# Recognition of a Campylobacter YopX family protein by an antibody Fv

Target, a YopX family protein from Campylobacter (possibly a single domain of it): MKLKDFDFRIWTGNKFTKQNDFKGYANGLDEYVCEIELWTGYFDKNGNKIYENDILKNVFLDEIYYITRNDTYKLVEIIIYDKDCSNNLYREKESAGIRLLEIFGSNKNMSVIGNIHENADLLGE

Starting Fv: VH: QVQLVQSGAEVKKPGASVKVSCKASGYTFTSFILNWMRQAPGQGLEWMGWINPYSGTTKYADKFQGRVTFTLDTSISTAYMELSRLRSDDTAVYYCARAFGSNRALAYWGQGTLVTVSS VL: DVVMTQSPLSLPVTLGQPASISCRSSQSLSSEIAPGGVHWYLQKPGQSPQLLIYKLPFRFSGVPDRFSGSGSGTDFTLKISRVEAEDVGVYYCMQGVQEPLTFGQGTKLEIK

Predicted structure:
Amino acid sequence: MKLKDFDFRIWTGNKFTKQNDFKGYANGLDEYVCEIELWTGYFDKNGNKIYENDILKNVFLDEIYYITRNDTYKLVEIIIYDKDCSNNLYREKESAGIRLLEIFGSNKNMSVIGNIHENADLLGE
Amino acid sequence: QVQLVQSGAEVKKPGASVKVSCKASGYTFTSFILNWMRQAPGQGLEWMGWINPYSGTTKYADKFQGRVTFTLDTSISTAYMELSRLRSDDTAVYYCARAFGSNRALAYWGQGTLVTVSS
Amino acid sequence: DVVMTQSPLSLPVTLGQPASISCRSSQSLSSEIAPGGVHWYLQKPGQSPQLLIYKLPFRFSGVPDRFSGSGSGTDFTLKISRVEAEDVGVYYCMQGVQEPLTFGQGTKLEIK
């Protein structure tokens, strides 16, 4: 599998850059710690690609999803947040795998509302 | 640990009322909706409605509208279900249950309260 | 109201064999809302119901991985890959899509 066959974005520590633009940064900014965030293969209801570290809202279940990666198995892990009766967020005990996006119909029922780098406050942190 | 403890069994005559309590512990009482179900002997489960303990808002299944009332005493983390004008076919085990979240997955159930309506 | 119809209503199973319980809704519980729509409970003899499967296909905390849920639209299935003695009881499906919340009639699972 070649790198060009992947769709991903790059977080440079202070902004997003695309794969083509990253070559410029890598050549000139060796001290930066960059994060590569893979496209999940799924879209939200507005046609936006859903990437690792994105934060999504489910428009029907009133749930928030944080798309992350399980450190142990190196697989996509989706952390599920829900709201109590006073609208305070809490983390559900059980997480989900990537297939949650298929089963819950991400392209009809979810909207990307941010990412962990810029919008961590959406998780109540 | 989430726990719902209900009041004890009751025997009632037709036409009377019954009030079943459900005391919650192990979580913030006002944070989650409480549902009420019943189960007639040897029968399946029937949803009666819910109460939002934050707002006091209630929803009653149409079958019970006008006969059932849900109330709260938040100072002791307790919900109540009162069913009036009892009939023999109201004989059942009554359950309170808490949803898992904003969804309707009922994760935590009380032990049940048998209400027997007999003449 | 959404009617949930379970089959079979009685399910005798040999220990260690698989079991499958079907639940059918009278209305489509479409993929757009199905994740919040169907939940499965076990009521062991003399006990309150306990949540097994929620928001299809999630297992509730402490539920063994021999239990799995699947389905979409109007047809939903609970499977037990290898029945154990502790699995005896009545299984209920429930839809949470719309009020009134409605349960299936129950499936009584027995050993033998």
């Amino acid at each position: 599998m070649k790198l060009k066959d992947f769709d991903f974005r790059i977080w440079t520590g202070n902004k997003f850059t695309k794969q083509n633009d990253f070559k410029g940064y890598a050549n000139g900014l060796d001290e930066y710690v960059c994060e590569i965030e893979l496209w999940t293969g799924y879209f939200d209801k507005n046609g936006n690609k859903i990437y690792e570290n994105d934060i999504l809202k489910n428009v029907f279940l009133d749930e928030i999803y944080y798309i992350t990666r399980n450190d142990t198995y190196k697989l996509v892990e989706i952390i599920i947040y829900d709201k109590d009766c006073s609208n305070n967020l809490y983390r559900e005990k059980e997480s989900a795998g990537i297939r949650l996006l298929e089963i819950f119909g991400s392209n009809k029922n979810m909207s990307v509302i941010g990412n962990i780098h810029e919008n961590a406050d959406l998780l109540g942190e | 640990q989430v726990q719902l403890v209900q009041s004890g069994a009751e025997v009632k005559k037709p036409g009377a009322s019954v009030k079943v309590s459900c005391k919650a512990s192990g979580y913030t009482f006002t944070s989650f909706i409480l549902n009420w179900m019943r189960q007639a002997p040897g029968q399946g489960l029937e949803w009666m409605g819910w109460i939002n303990p934050y707002s006091g808002t209630t929803k009653y299944a149409d079958k019970f509208q006008g006969r059932v009332t849900f109330t709260l005493d938040t100072s002791i983390s307790t919900a109540y279900m009162e069913l009036s004008r009892l009939r023999s076919d109201d004989t059942a085990v009554y359950y309170c249950a808490r949803a898992f979240g904003s969804n309707r997955a009922l994760a935590y159930w009380g032990q049940g309260t048998l209400v027997t309506v007999s003449s | 109201d959404v009617v949930m119809t379970q089959s079979p209503l009685s399910l005798p199973v040999t220990l260690g064999q698989p079991a499958s319980i079907s639940c059918r809704s009278s209305q489509s519980l479409s993929s757009e809302i199905a994740p919040g729509g169907v939940h499965w409970y076990l009521q062991k003899p003399g006990q309150s119901p306990q949540l097994l499967i929620y928001k299809l296909p999630f297992r509730f905390s402490g539920v063994p991985d021999r239990f799995s849920g699947s389905g979409s639209g109007t047809d939903f299935t609970l499977k037990i890959s290898r029945v154990e003695a502790e699995d005896v009881g009545v299984y209920y499906c429930m839809q949470g899509v719309q009020e009134p919340l409605t349960f299936g009639q129950g499936t009584k699972l027995e050993i033998k």

Antibody residues carry the prefix H: (heavy chain) or L: (light chain), and target residues have none. Numbering is sequential along each chain and follows no antibody scheme.

The site combined hydrophobic and acidic surfaces. In the starting complex, the light chain covered helical residues L100, I103 and F104 and formed salt bridges with E63 and E92. The heavy chain met strand residues D82, D84 and Y90 and the loop bearing C85 and S86.

All structures and outcomes described here were computed, not measured. Each variant was built on and compared with the best design so far, called the reference.

## 1. L:V97F

Replacing L:V97 in CDR-L3 with phenylalanine left the ranking about the same. Neither side chain made steady contact with the target, so the added hydrophobic surface had no evident partner. The starting design remained the reference.

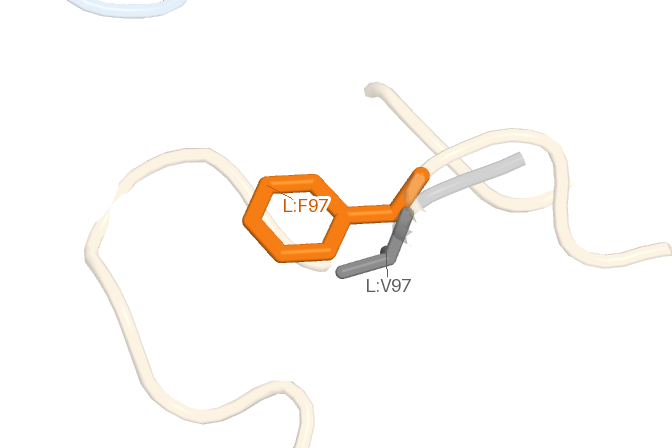
L:V97F, with the old side chain in gray and the new in orange; target residues, blue in close-ups, are too distant to appear here. Here and below, any dashes link polar atoms that lie close in one sampled model; the text follows the consensus of the predictions, so the two can differ.

## 2. H:F100W

The CDR-H3 replacement H:F100W was predicted to be neutral and was not kept. Tryptophan preserved the backbone hydrogen bond to Y90 and added packing against E92 and K93. Meanwhile L:P35 lost its packing with I103 and F104, which may have offset any gain.

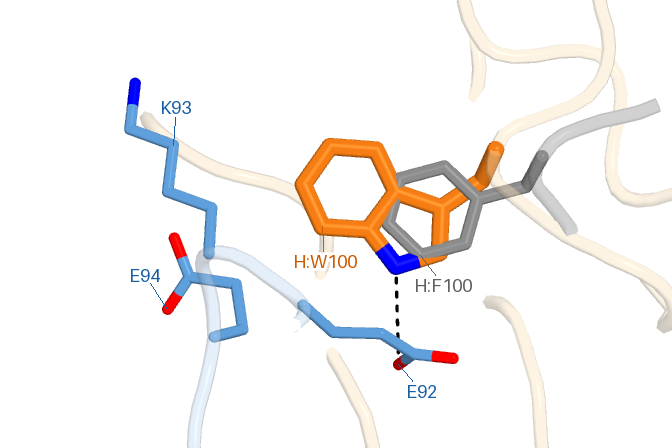
H:F100W beside target residues E92, K93 and E94.

## 3. H:I33S

With H:I33S in CDR-H1, the variant ranked about level with the reference, which stood. Isoleucine and serine each only grazed C85, suggesting that size and polarity mattered little at this peripheral position.

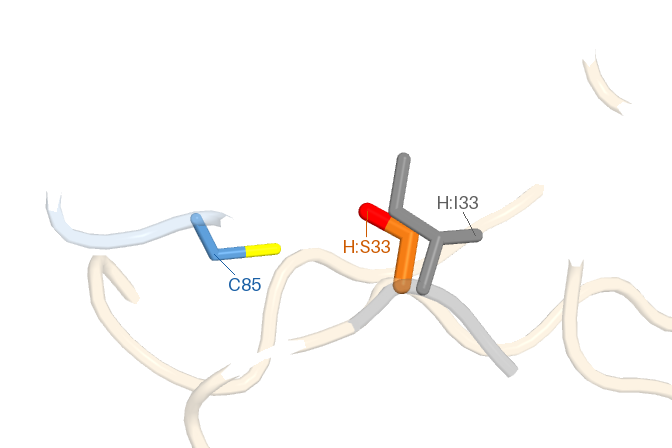
H:I33S near target residue C85.

## 4. L:G36Q

The replacement L:G36Q in CDR-L1 was predicted to improve binding and was carried forward. Glycine had scarcely reached L61, whereas glutamine lay against L61 and F104. Although its tip is polar, glutamine has methylene groups that can cover hydrophobic surface. This new packing apparently outweighed the loss of L:P35 packing with I103 and F104.

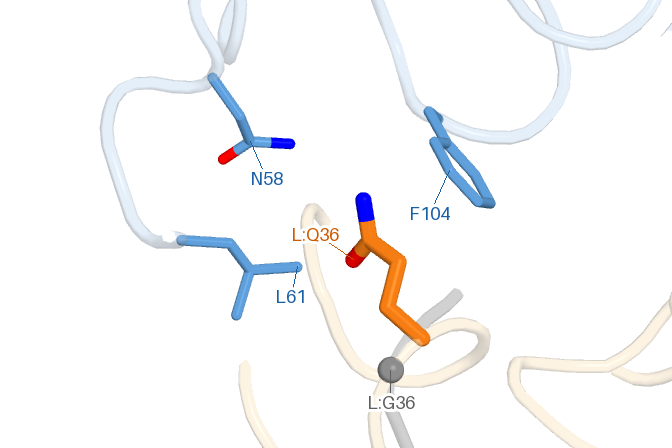
L:G36Q with target residues N58, L61 and F104.

## 5. H:N103A

The CDR-H3 variant H:N103A ranked higher and became the reference. Asparagine had brushed E63, D82 and E92, and alanine made only marginal contact with L61 and E63. The gains appeared elsewhere: H:F100 packed against E92, the H:G101 backbone hydrogen-bonded to Y90, and L:Q36 hydrogen-bonded to Y65. Removing a poorly engaged amide plausibly let the surrounding loops settle.

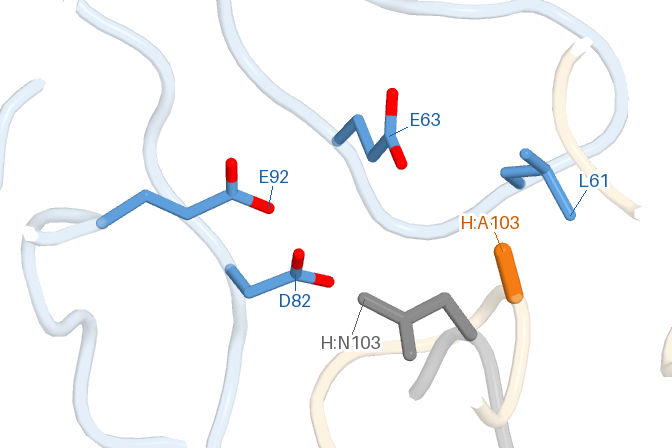
H:N103A among target residues L61, E63, D82 and E92.

## 6. L:Q36M

Predicted binding was essentially unchanged by L:Q36M, and glutamine stayed. Methionine gave up hydrogen bonds to E63 and Y65, retained the packing against L61 and F104, and reached N109. The packing common to glutamine and methionine, which glycine had lacked, therefore seemed the main contribution of this CDR-L1 position.

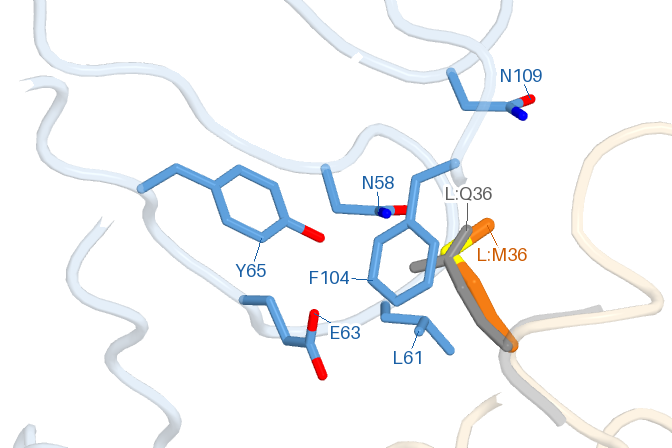
L:Q36M with target residues including L61, E63, Y65, F104 and N109.

## 7. L:K55N

In CDR-L2, L:K55N ranked about the same as the reference and was not adopted. Lysine's salt bridges with E63 and E92 gave way to asparagine packing against F104. Hydrogen bonds from H:G101 to Y90, H:S102 to D82 and L:Q36 to Y65 were also lost. In apparent compensation, H:R98 formed a salt bridge with E92, while H:F100 and L:Y54 settled against K93.

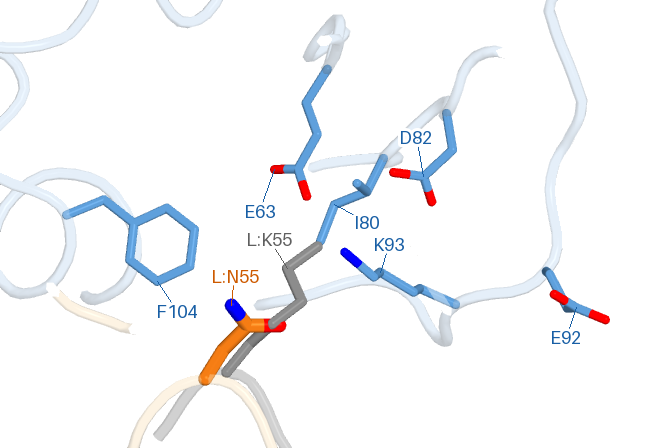
L:K55N with target residues including E63, E92, K93 and F104.

## 8. H:A103G

The predicted effect of H:A103G was negative, so alanine was retained. Glycine still skimmed L61 but no longer E63. Neighboring H:S102 exchanged its hydrogen bond to the D62 backbone for one to E63, and L:Q36 lost its bond to Y65, although L:F58 gained packing with F104. Alanine may have been small enough to fit while restraining CDR-H3 better than flexible glycine.

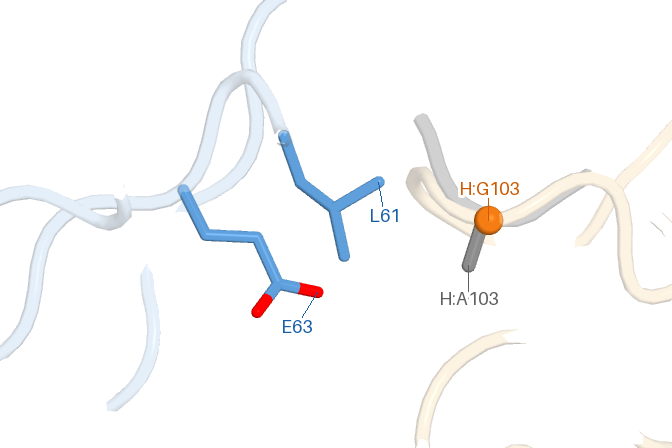
H:A103G beside target residues L61 and E63.

## 9. H:F100L

The replacement H:F100L was predicted to boost binding and entered the reference. Phenylalanine had rested against E92, whereas leucine made only glancing contact with Y90, so the contacts did not explain the gain. Together with the earlier neutral result for tryptophan, this suggested that an aromatic ring was unnecessary at this point in CDR-H3.

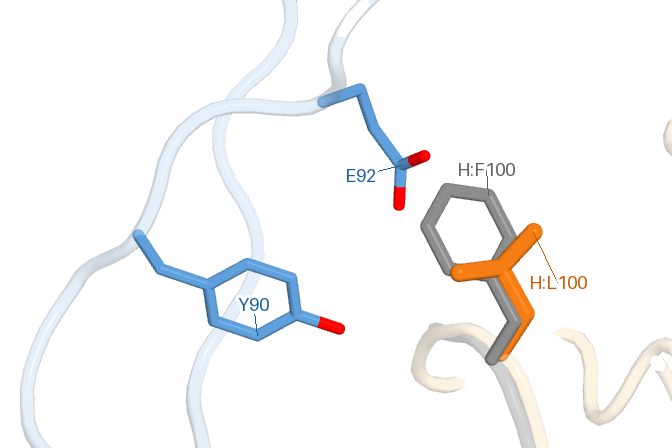
H:F100L with target residues Y90 and E92.

## 10. H:S102Y

The CDR-H3 variant H:S102Y ranked far worse and was discarded. Serine had packed against D62, hydrogen-bonded to that residue's backbone, and engaged D82 through its own backbone and hydroxyl. Tyrosine lost this network and merely brushed F60 and L61, and the bond from L:Q36 to Y65 also disappeared. Tyrosine carries its hydroxyl at the end of a rigid ring, probably too far out to take the place of serine's.

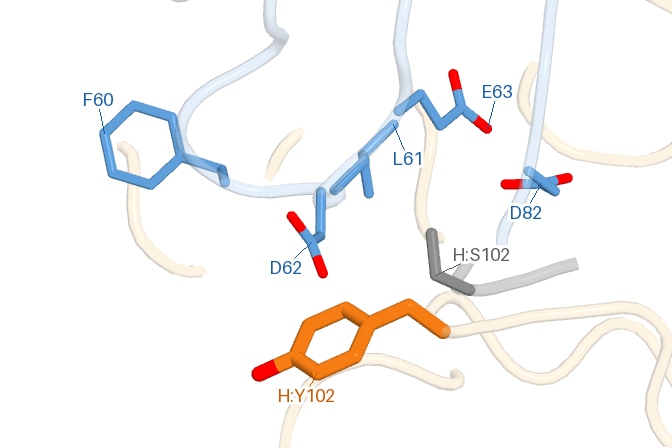
H:S102Y among target residues F60, L61, D62, E63 and D82.

## 11. L:I33Q

Little changed in the ranking with L:I33Q, and the reference stood. Isoleucine had no steady target contact in that design, and glutamine came only within light reach of F60 and N109. This CDR-L1 position appeared too loosely engaged to discriminate between them.

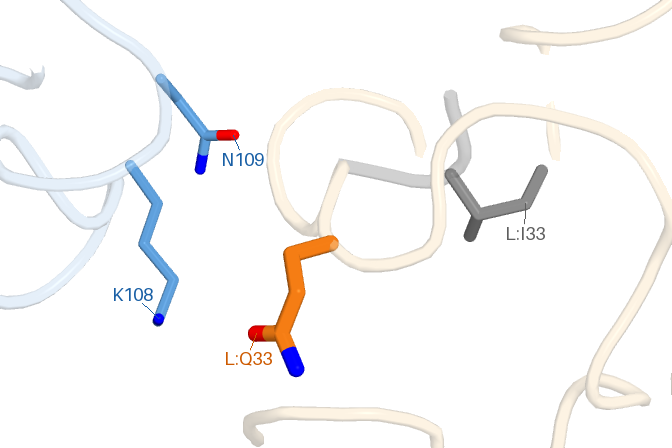
L:I33Q near target residues K108 and N109, with the old binder superimposed on the new pose.

## 12. L:P35Y

The CDR-L1 replacement L:P35Y was predicted to impair binding and was dropped. Proline had only grazed I103, while tyrosine packed against I103 and F104. In addition, L:I33 gained packing with F60, and L:Q36 traded its hydrogen bond to Y65 for one to N58. The added contacts did not account for the decline, which may have reflected the loss of proline's restraint on the loop.

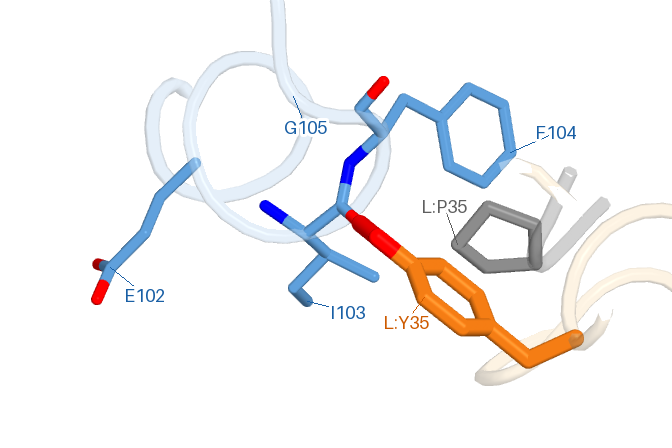
L:P35Y with target residues E102, I103, F104 and G105.

## 13. L:F58V

With L:F58V in CDR-L2, the design ranked lower, and phenylalanine was kept. Its ring had lain against I80, A96, L100 and F104, whereas valine made no steady contact. Hydrophobic character alone was apparently insufficient without the length to reach this patch.

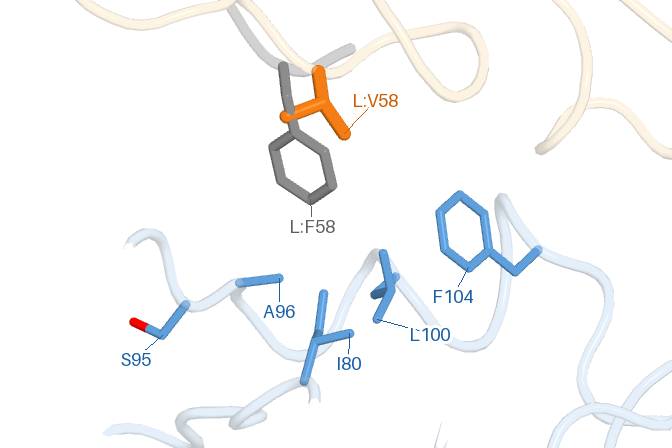
L:F58V with target residues I80, S95, A96, L100 and F104.

## 14. L:G37V

The predicted effect of L:G37V in CDR-L1 was negligible, so the reference kept glycine. Valine added packing against L61 where glycine had made no steady contact. There seemed to be room for a side chain, but filling it brought no evident advantage.

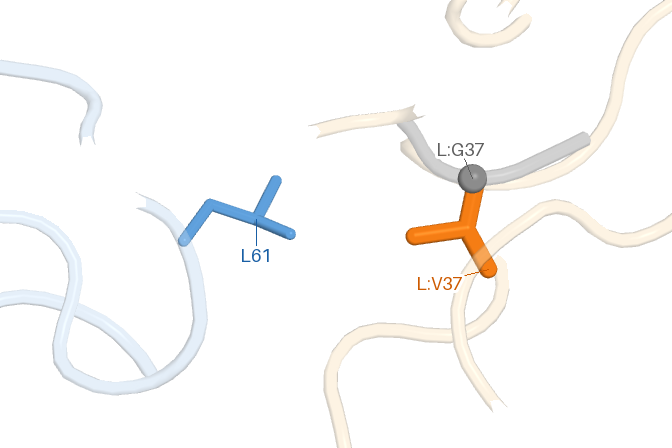
L:G37V beside target residue L61.

## 15. H:S102M

The replacement H:S102M was predicted to diminish binding greatly and was rejected. Methionine lay against L61 but forfeited serine's hydrogen bonds with D62 and D82, and L:Q36 again lost its bond to Y65. A flexible side chain had thus fared poorly, like the rigid tyrosine, implying that this acidic part of the site favored a small hydrogen-bond donor.

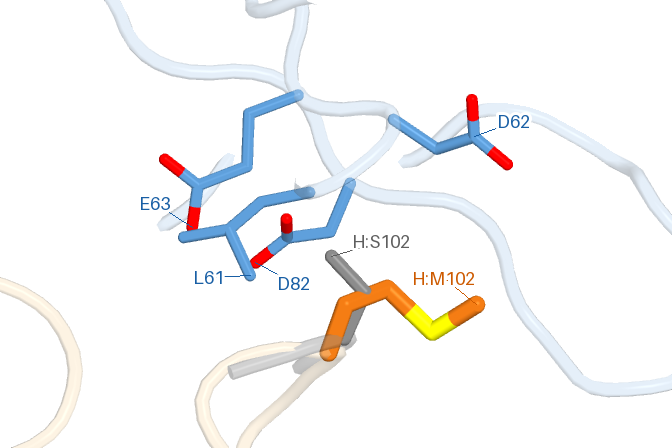
H:S102M among target residues L61, D62, E63 and D82.

## 16. L:E32F, L:I33Q and L:P57F

A variant combining L:E32F and L:I33Q in CDR-L1 with L:P57F in CDR-L2 ranked better, and all three replacements were carried forward. L:E32 had lightly touched F60, while L:F32 had no steady contact, and neither did L:I33 or L:Q33. In contrast, L:F57 packed against I103 and F104, where proline had only skimmed F104.

Aromatic coverage of the hydrophobic helix was a plausible source of the gain, but no variant isolated L:P57F or L:E32F. L:I33Q had been neutral alone, and the credit belonged to the combination.

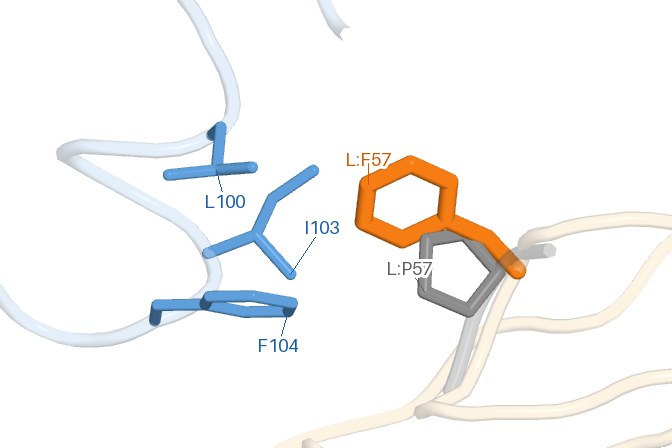
L:P57F with target residues L100, I103 and F104.

## 17. L:K55N

Repeated on the new reference, L:K55N had a negative predicted effect, and lysine stayed. As before, its salt bridges with E63 and E92 gave way to packing against F104, and hydrogen bonds from H:G101 to Y90 and H:S102 to D82 were lost. H:R98 again paired with E92, and H:L100 packed against E92 and K93.

This time, however, L:F57 lost its packing with F104. That added cost may explain why a replacement once tolerated was now unfavorable, although the two references also differed at other positions.

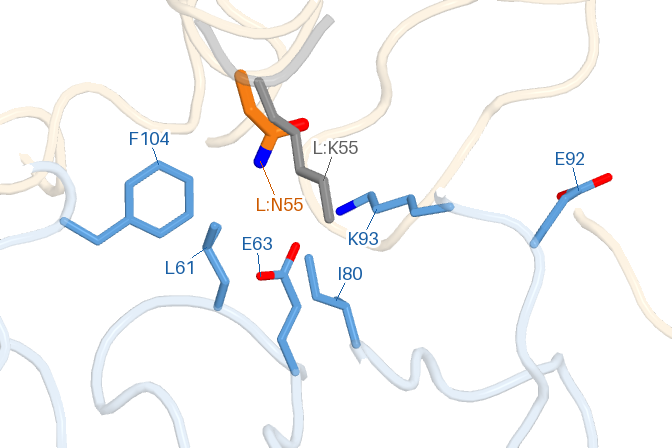
L:K55N with target residues L61, E63, I80, E92, K93 and F104.

## The resulting design and the target's preferences

The best design was variant 16, which ranked far better than the starting Fv and had a confidently predicted interface. It carried H:F100L, H:N103A, L:E32F, L:I33Q, L:G36Q and L:P57F.

Final Fv: VH: QVQLVQSGAEVKKPGASVKVSCKASGYTFTSFILNWMRQAPGQGLEWMGWINPYSGTTKYADKFQGRVTFTLDTSISTAYMELSRLRSDDTAVYYCARALGSARALAYWGQGTLVTVSS VL: DVVMTQSPLSLPVTLGQPASISCRSSQSLSSFQAPQGVHWYLQKPGQSPQLLIYKLFFRFSGVPDRFSGSGSGTDFTLKISRVEAEDVGVYYCMQGVQEPLTFGQGTKLEIK

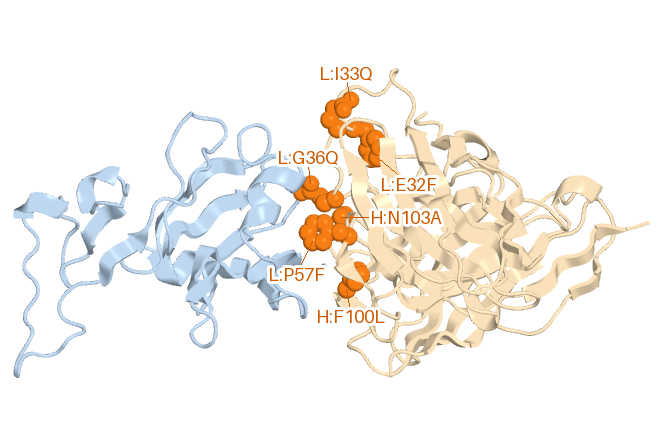
The whole final complex, with the target in pale blue, the binder in pale orange and the side chains that differ from the start as orange spheres.

On the acidic surface, the predictions favored a small donor, serine, at H:102 to bond with D62 and D82, and a positively charged lysine at L:55 to pair with E63 and E92. Nearby, they preferred alanine at H:103 to asparagine or glycine, and leucine at H:100 to phenylalanine, with the H:G101 backbone bonded to Y90. H:S31, H:F32, H:N52 and H:Y54 maintained contacts around D84, C85, S86 and Y90, but were never varied.

On the hydrophobic surface, the predictions favored side chains with reach: glutamine or methionine at L:36 against L61 and F104, and phenylalanine at L:58 against I80 and A96. Phenylalanine at L:57 covered I103 and F104, though it was supported only as part of a combination.

The predictions weighed most heavily against bulky residues at H:102. They also disfavored glycine at H:103, valine at L:58, tyrosine in place of L:P35 and, in the final setting, asparagine at L:55. Extra contact alone did not ensure a higher rank, and every favored design preserved the hydrogen bonding of H:S102 to D82.